User: What surface does this nanobody cover on its target, a betaproteobacterial acetaldehyde dehydrogenase?

Target: MVERVIPTPAAQALIDTLKKRHGPDLMFYQSHGCCDGSTPMCLKVGEMPLTPQDVRMGELAGVPFYAARAQYEYLQGGQVIIDAKPGGLGTFSLEDGENMHFAGTQRLWTDAESAWLQAHPLPGF

Starting nanobody: QLQLVESGGGLVQAGGSMRLSCAASRNRWKSLHGWHRQAPGKQRELVAKINWSKRIGADSVKGRFTISRDNTKNTVYLQMNSLKVEDTAVYYCAAMNLQFQRNYWGQGTQVTVSS

Modelled complex:
């Protein structure tokens, strides 16, 4: 089994803090076309209305992770790794209140992982 | 291009109230709207946010501040009550396009709370 998105231990800890402060009904969203490094936003469920074009890529510490369809297509080449770093970026994301931000990187799939993913596509792909 | 224009700042005595307004030139994006503030020597911090979808999602960080919107005027308001000297800051109206993660900022308005 291959996970398309995973957290680092630091991101796991930050997500646990956000759940304690804001409740468990959280979501991640990563938009299409972010110019300078994409960072996902962490929001309360319902703050970002989802459309049929949005894709559930997986979850981080039990919090669903969504991306715009075009962003998912861009990210398909590797595993998305979500880290947490000190410093708020002045955004609307919940972790800004903790003076923290999330940061995403990717690693390329291995051949075995790519084969598994091709055999187990997300719904609608 | 989205433009944000703040109004309503100025000098107010501690314990007083003030309402900031933020008029937007456009209203069709899926976006979050809200207010940040920056006091001297401090990082800019989110004060309150509300989403475009008309869902009741006001998020007042300070408990004394209430965000609201008037969709017919494309305007977002920040009602600030029981003001303290610590609330002295430049207040920025902000919007974020959630589909492109693009931030739009106003020029800021000074709020000064005197004792």
């Amino acid at each position: 089994m291959v996970e398309r998105v995973i957290p680092t231990p630091a991101a796991q800890a930050l997500i646990d803090t956000l759940k304690k402060r804001h409740g468990p009904d959280l979501m991640f969203y990563q938009s299409h076309g972010c110019c300078d490094g994409s960072t996902p936003m962490c929001l309360k469920v319902g703050e970002m209305p989802l459309t049929p074009q949005d894709v559930r890529m997986g979850e981080l510490a039990g919090v669903p992770f969504y991306a715009a369809r075009a962003q998912y297509e861009y990210l398909q080449g590797g595993q998305v790794i979500i880290d947490a770093k000190p410093g708020g970026l002045g955004t609307f994301s919940l972790e800004d209140g903790e003076n923290m931000h999330f940061a995403g990187t990717q690693r390329l799939w291995t051949d075995a992982e790519s084969a598994w993913l091709q055999a187990h596509p997300l719904p609608g792909f | 291009q989205l433009q944000l224009v703040e109004s309503g700042g100025g000098l107010v005595q501690a314990g007083g109230s003030m309402r900031l307004s933020c008029a937007a030139s456009r209203n069709r994006w899926k976006s979050l709207h809200g207010w940040h503030r920056q006091a001297p020597g401090k990082q800019r911090e989110l004060v309150a946010k509300i989403n475009w979808s008309k869902r009741i999602g006001a998020d007042s960080v300070k408990g004394r501040f209430t965000i609201s919107r008037d969709n017919t005027k494309n305007t977002v308001y920040l009602q600030m009550n029981s003001l303290k000297v610590e609330d002295t800051a430049v207040y920025y109206c902000a919007a974020m396009n959630l589909q492109f993660q693009r931030n739009y900022w106003g020029q800021g308005t000074q709020v000064t709370v005197s004792s």

Expert: It covers mostly loops, with some adjoining strand. Target F92 lies among binder L32, H36, L46, K49, A94 and M96, while CDR2 meets target E47 and CDR3 reaches target S31, M41 and M48. Numbering is sequential along each chain, not an antibody scheme. All structures and binding changes here are computed predictions, not observations.

User: Call the best design so far the parent. Should I expect L32S, G34Y and S53D to leave its binding intact?

Expert: No, predicted binding worsens. In the parent, CDR1's L32 rests against target F92, G34 grazes that ring, and CDR2's S53 grazes target P49. The variant cannot be placed reliably, so lost hydrophobic cover or crowding by tyrosine is only a guess.

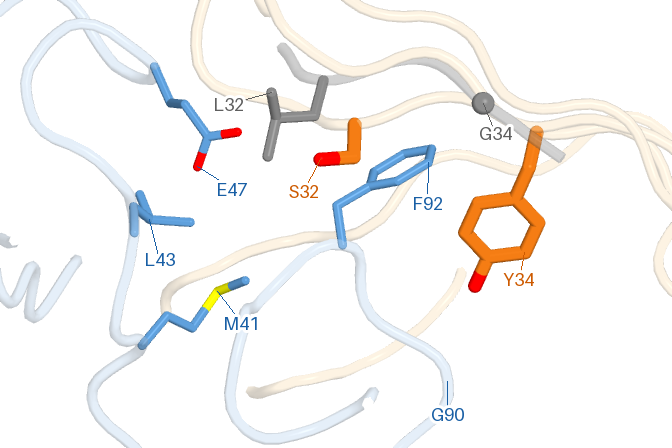
L32S and G34Y near target L43 and F92, with old side chains gray, new ones orange and target residues blue. Dashes in these pictures mark polar contacts in a single prediction; the discussion ignores those that don't recur across predictions.

User: Before I order N51H, A94W and L98E together, do they hurt binding?

Expert: Yes, predicted binding suffers. CDR2's N51 normally hydrogen-bonds to the target's E47 backbone, while in CDR3, A94 touches target F92 and L98 touches target M41 and M48. Bulk or negative charge may fit poorly there, but the variant's placement is uncertain.

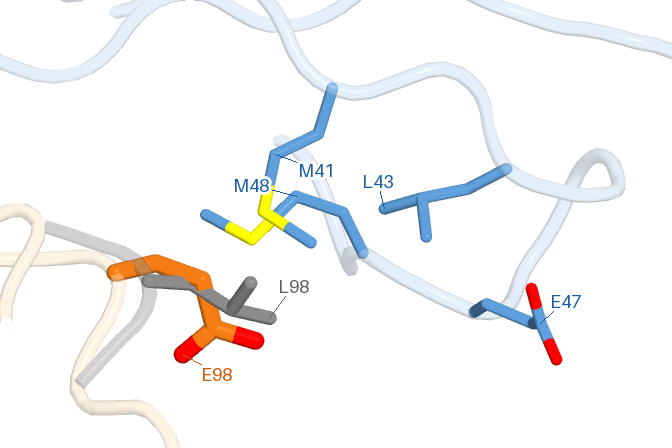
L98E, laid onto the parent's pose, near target M41 and M48.

User: Does K49N leave the target bound more firmly?

Expert: No, less firmly, by prediction. CDR2's K49 forms a salt bridge with target E47, lies against target F92 and hydrogen-bonds to its backbone. No dependable structure emerges, but asparagine is probably too short, and lacks the charge, to replace it.

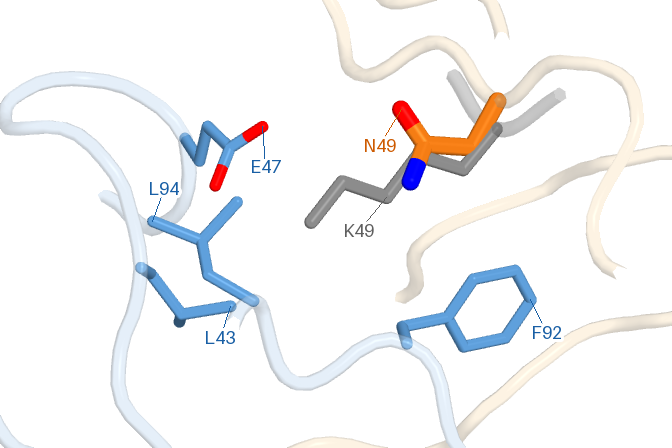
K49N beside target E47 and F92.

User: Would L98R bind any differently from the parent?

Expert: Yes, more strongly in the prediction, and it becomes the parent. Leucine offers only nonpolar contact with target M41 and M48. Arginine keeps M48, lies against and hydrogen-bonds to target Y29, bonds to the target's P49 backbone and forms a salt bridge with target D54. A backbone hydrogen bond also links it to target S31. Its long stem seems to suit the greasy patch while delivering a charge to polar partners beyond.

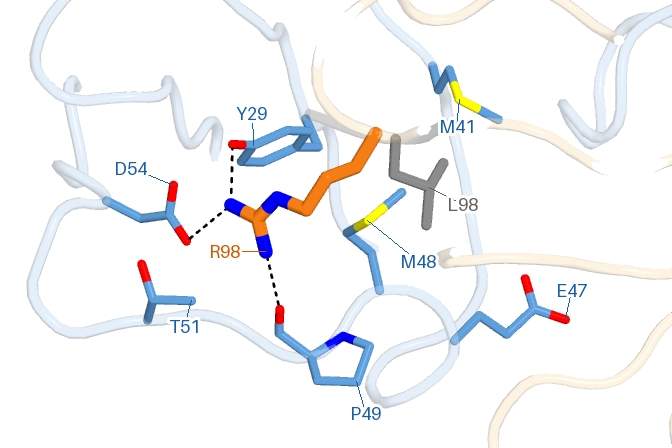
L98R among target Y29, M48, P49 and D54.

User: Is the R98V variant a poorer binder than this parent?

Expert: Yes, it is predicted to be poorer. Valine returns to target M41 and M48 without arginine's hydrogen bonds or salt bridge, suggesting that those polar links matter. R98 stays.

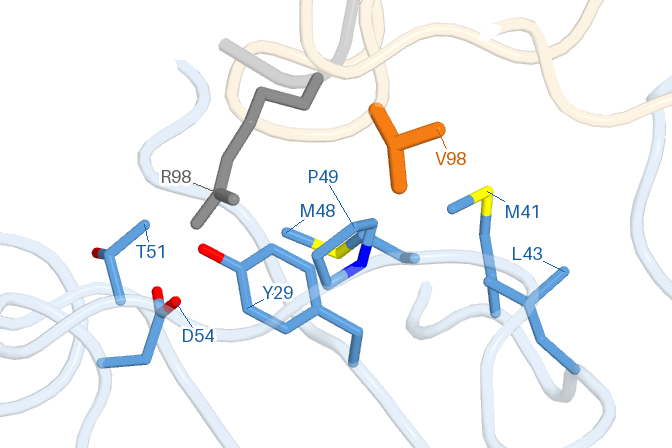
R98V among target Y29, M41, M48 and D54.

User: Do N51H, Q99T and F100I improve binding, or are they a liability?

Expert: They are a large predicted liability. The parent's N51 bonds to the target backbone at G46 and E47, whereas CDR3's Q99 and F100 only skim the loop around target S31. That makes N51H a suspect, though it is not isolated and the variant has no trustworthy placement.

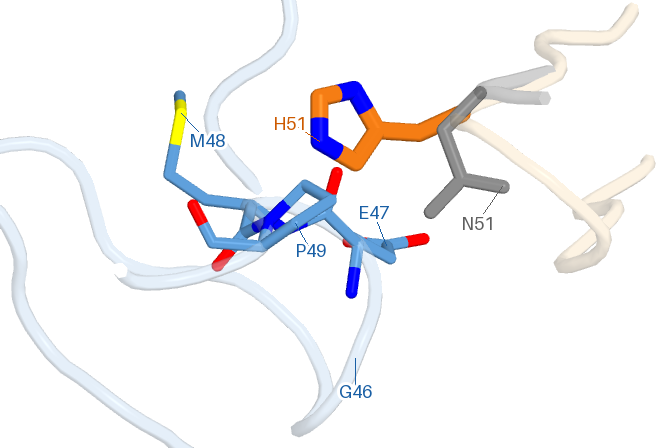
N51H, laid onto the parent's pose, near target G46 and E47.

User: Should I expect H33M, S53V and N103Q to change binding?

Expert: Yes, predicted binding is far better, and all three carry forward. V53 settles against target P49, a nonpolar match where serine has no steady contact. Binder N51 also gains P49, and L32 and W52 gain target M48, though some contacts with target M41, L43 and E47 go. CDR1's M33, like histidine, only brushes target F92. CDR3's Q103 keeps asparagine's contact with F92 and its bond to the target's G90 backbone. Better packing around M48 and P49 is plausible, but no single substitution can take credit.

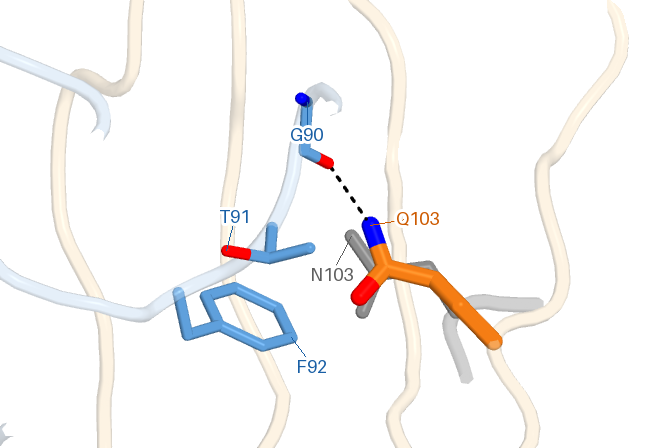
N103Q beside target G90, T91 and F92.

User: Before I order W52A, I56L and R102E, do they hurt?

Expert: Yes, predicted binding suffers greatly. In CDR2, alanine gives up tryptophan's contact with target M48 and P49, and V53 loses P49 too. L56 newly reaches target E47, while CDR3 position 102 has no steady contact either way. Losing the broad ring may explain much of this.

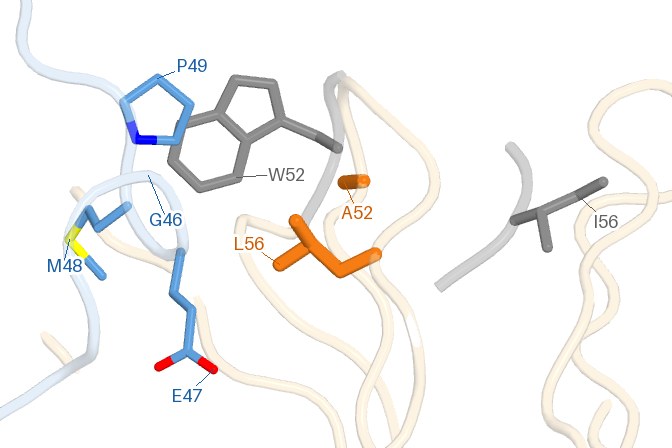
W52A and I56L near target E47, M48 and P49.

User: I'm curious whether L32I, Q101V and Q103E hold the target more firmly.

Expert: No, far less firmly, as modelled. I32 keeps leucine's partners, and E103 trades the bond to the target's G90 backbone for one to F92's. In CDR3, Q101 hydrogen-bonds to target S31 and the backbone of S31, H32 and T39. Valine, whose side chain cannot do this, manages only a backbone bond with S31.

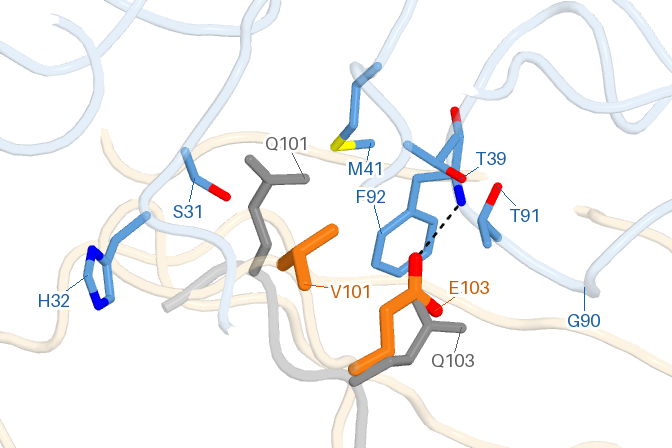
Q101V and Q103E near target S31, T39, G90 and F92.

User: Would binder substitutions S31P, I56L and Q101V make it bind differently?

Expert: Yes, far more weakly, by prediction. CDR1 position 31 makes no steady contact before or after, and L56 gains target G46 and E47. V101 touches target C34 in place of glutamine's hydrogen bonds, and binder L32 and W52 lose target M48. Either loss could contribute.

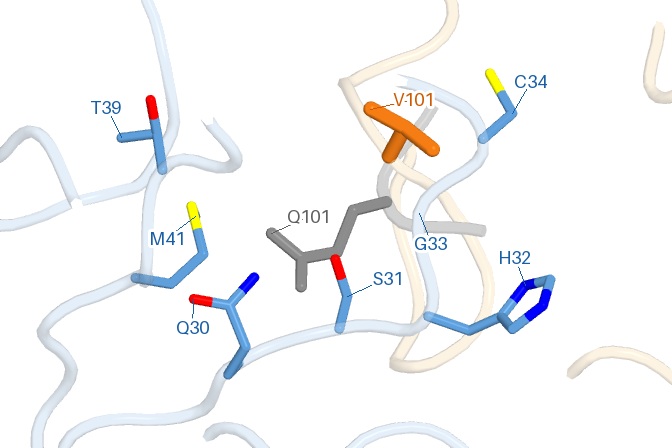
Q101V near target S31, H32, C34 and T39.

User: Is the variant with K30D, R98Y and F100H a poorer binder?

Expert: Yes, far poorer in the prediction. Tyrosine lies against target M48 and P49 and bonds to E47's backbone, but lacks arginine's links to target Y29 and D54, a likely cost. D30 in CDR1 loses a faint contact with target T51, and H100 remains marginal.

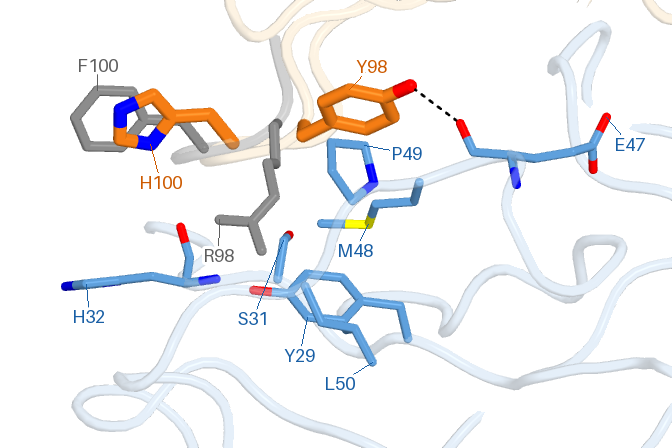
R98Y and F100H near target Y29, H32, M48 and P49.

User: Does Q101V alone improve binding, or is it a liability?

Expert: It is a predicted liability. Glutamine's network shrinks to a backbone bond with target S31, and binder R98 and Q99 lose their backbone bonds to that serine. The amide apparently steadies this stretch of CDR3. The earlier Q101V combinations fall further, so their other substitutions probably add harm.

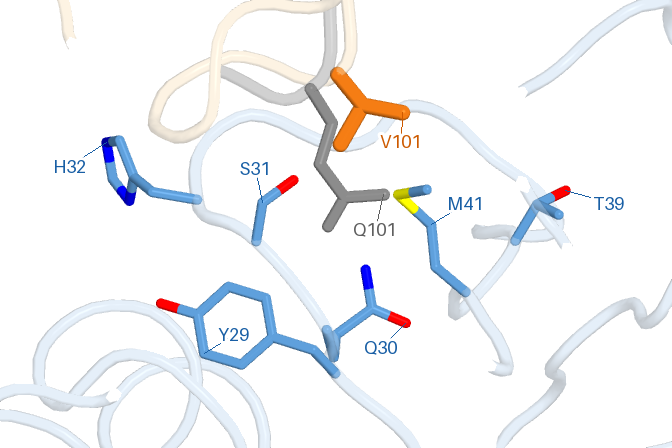
Q101V beside target Q30, S31, H32 and T39.

User: Should I expect K54L to leave binding intact?

Expert: No, expect a large change for the worse. CDR2's K54 has no steady target contact, while leucine touches target G46. Binder I56 and Q103 gain contacts, but L32 and W52 lose target M48, and N51 loses target P49. The loop may settle differently, though the contacts do not clearly explain so large a drop.

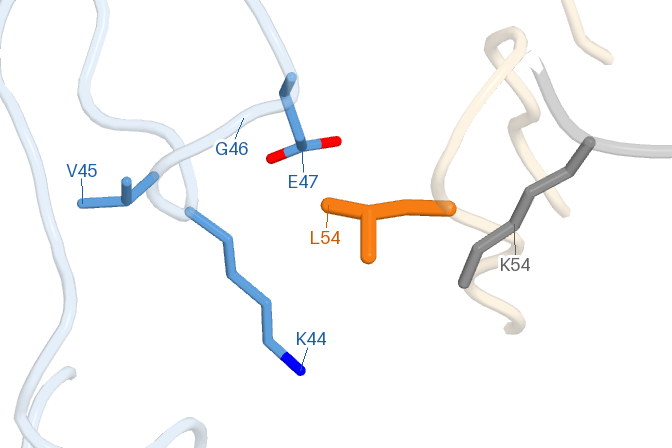
K54L near target V45, G46 and E47, with the parent laid onto the new pose.

User: Before I order I56L, M96L and Q101V, do they hurt?

Expert: Yes, computed binding suffers. Position 56 stays without steady contact, and CDR3's L96 keeps methionine's partners, target M41 and F92. V101 merely grazes target S31 and G33. The decline resembles that of Q101V alone.

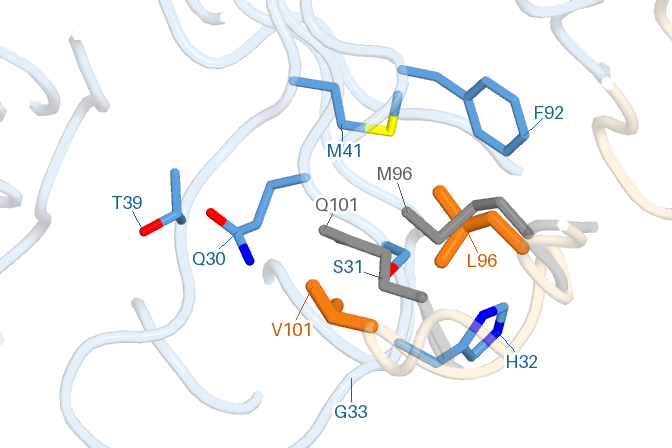
Q101V and M96L near target S31, M41 and F92.

User: Do N51I, Q99T and Q101S leave the target bound more firmly?

Expert: No, far less firmly, by prediction. Each replaced residue takes part in hydrogen bonds with the target. Isoleucine lacks N51's amide, and serine may be too short to replace Q101, but no reliable structure confirms this.

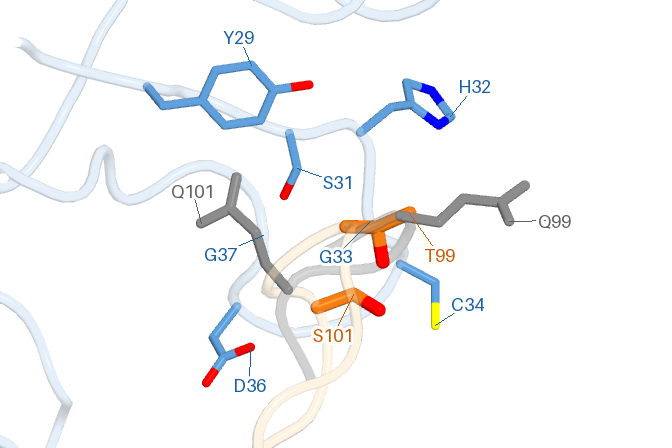
Q101S and Q99T near target S31, H32 and G33.

User: Would K49A, Q99R and Q103M bind any differently?

Expert: Yes, far more weakly as modelled, and in a shifted position. A49 still touches target F92 but loses the bond to its backbone and the salt bridge with target E47. R99 loses the backbone bond with target S31, and M103 the bond to target G90. Nonpolar contact seemingly cannot replace these links.

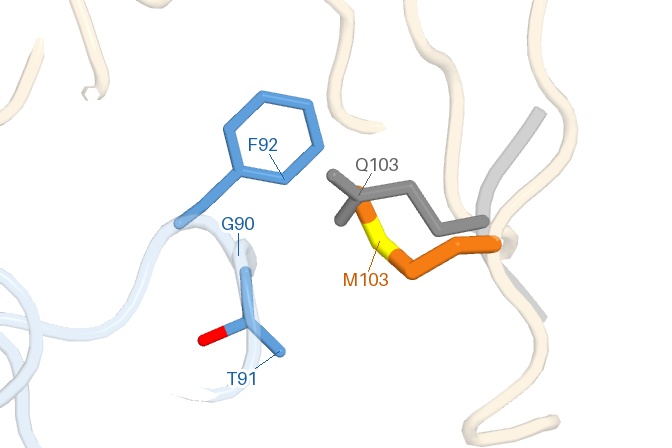
Q103M beside target G90, T91 and F92.

User: Which design is best overall?

Expert: The one carrying H33M, S53V, L98R and N103Q. It is predicted to bind far better than the start, with a confidently modelled interface.

Final sequence: QLQLVESGGGLVQAGGSMRLSCAASRNRWKSLMGWHRQAPGKQRELVAKINWVKRIGADSVKGRFTISRDNTKNTVYLQMNSLKVEDTAVYYCAAMNRQFQRQYWGQGTQVTVSS

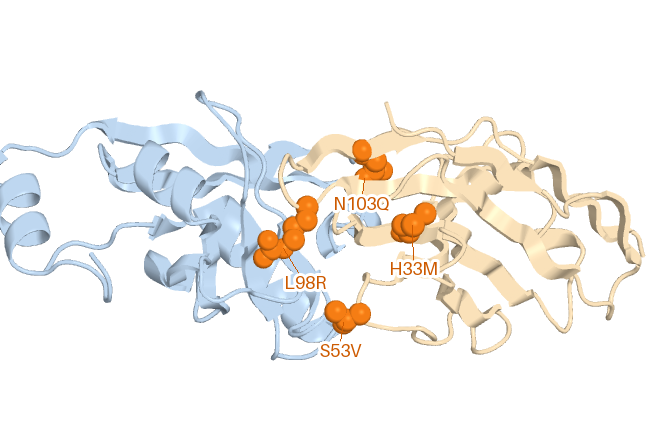
The final complex, target pale blue and binder pale orange, with side chains that differ from the start as orange spheres.

User: What does this target want from a binder?

Expert: The predictions favor a largely nonpolar pocket for target F92, built from binder L32, H36, L46, A94 and M96, and hydrophobic cover for target M48 and P49 from W52 and V53. They favor long positive side chains at binder 49 and 98, reaching target E47 and D54, and amides at binder 51, 101 and 103 that bond to the target's loop backbones.

Single substitutions support K49, R98 and Q101 most directly; the other interface preferences rest on contacts and combined changes. The predictions argue against trading those three for shorter or nonpolar residues, and against leucine at binder 54, even though the lysine there makes no steady contact.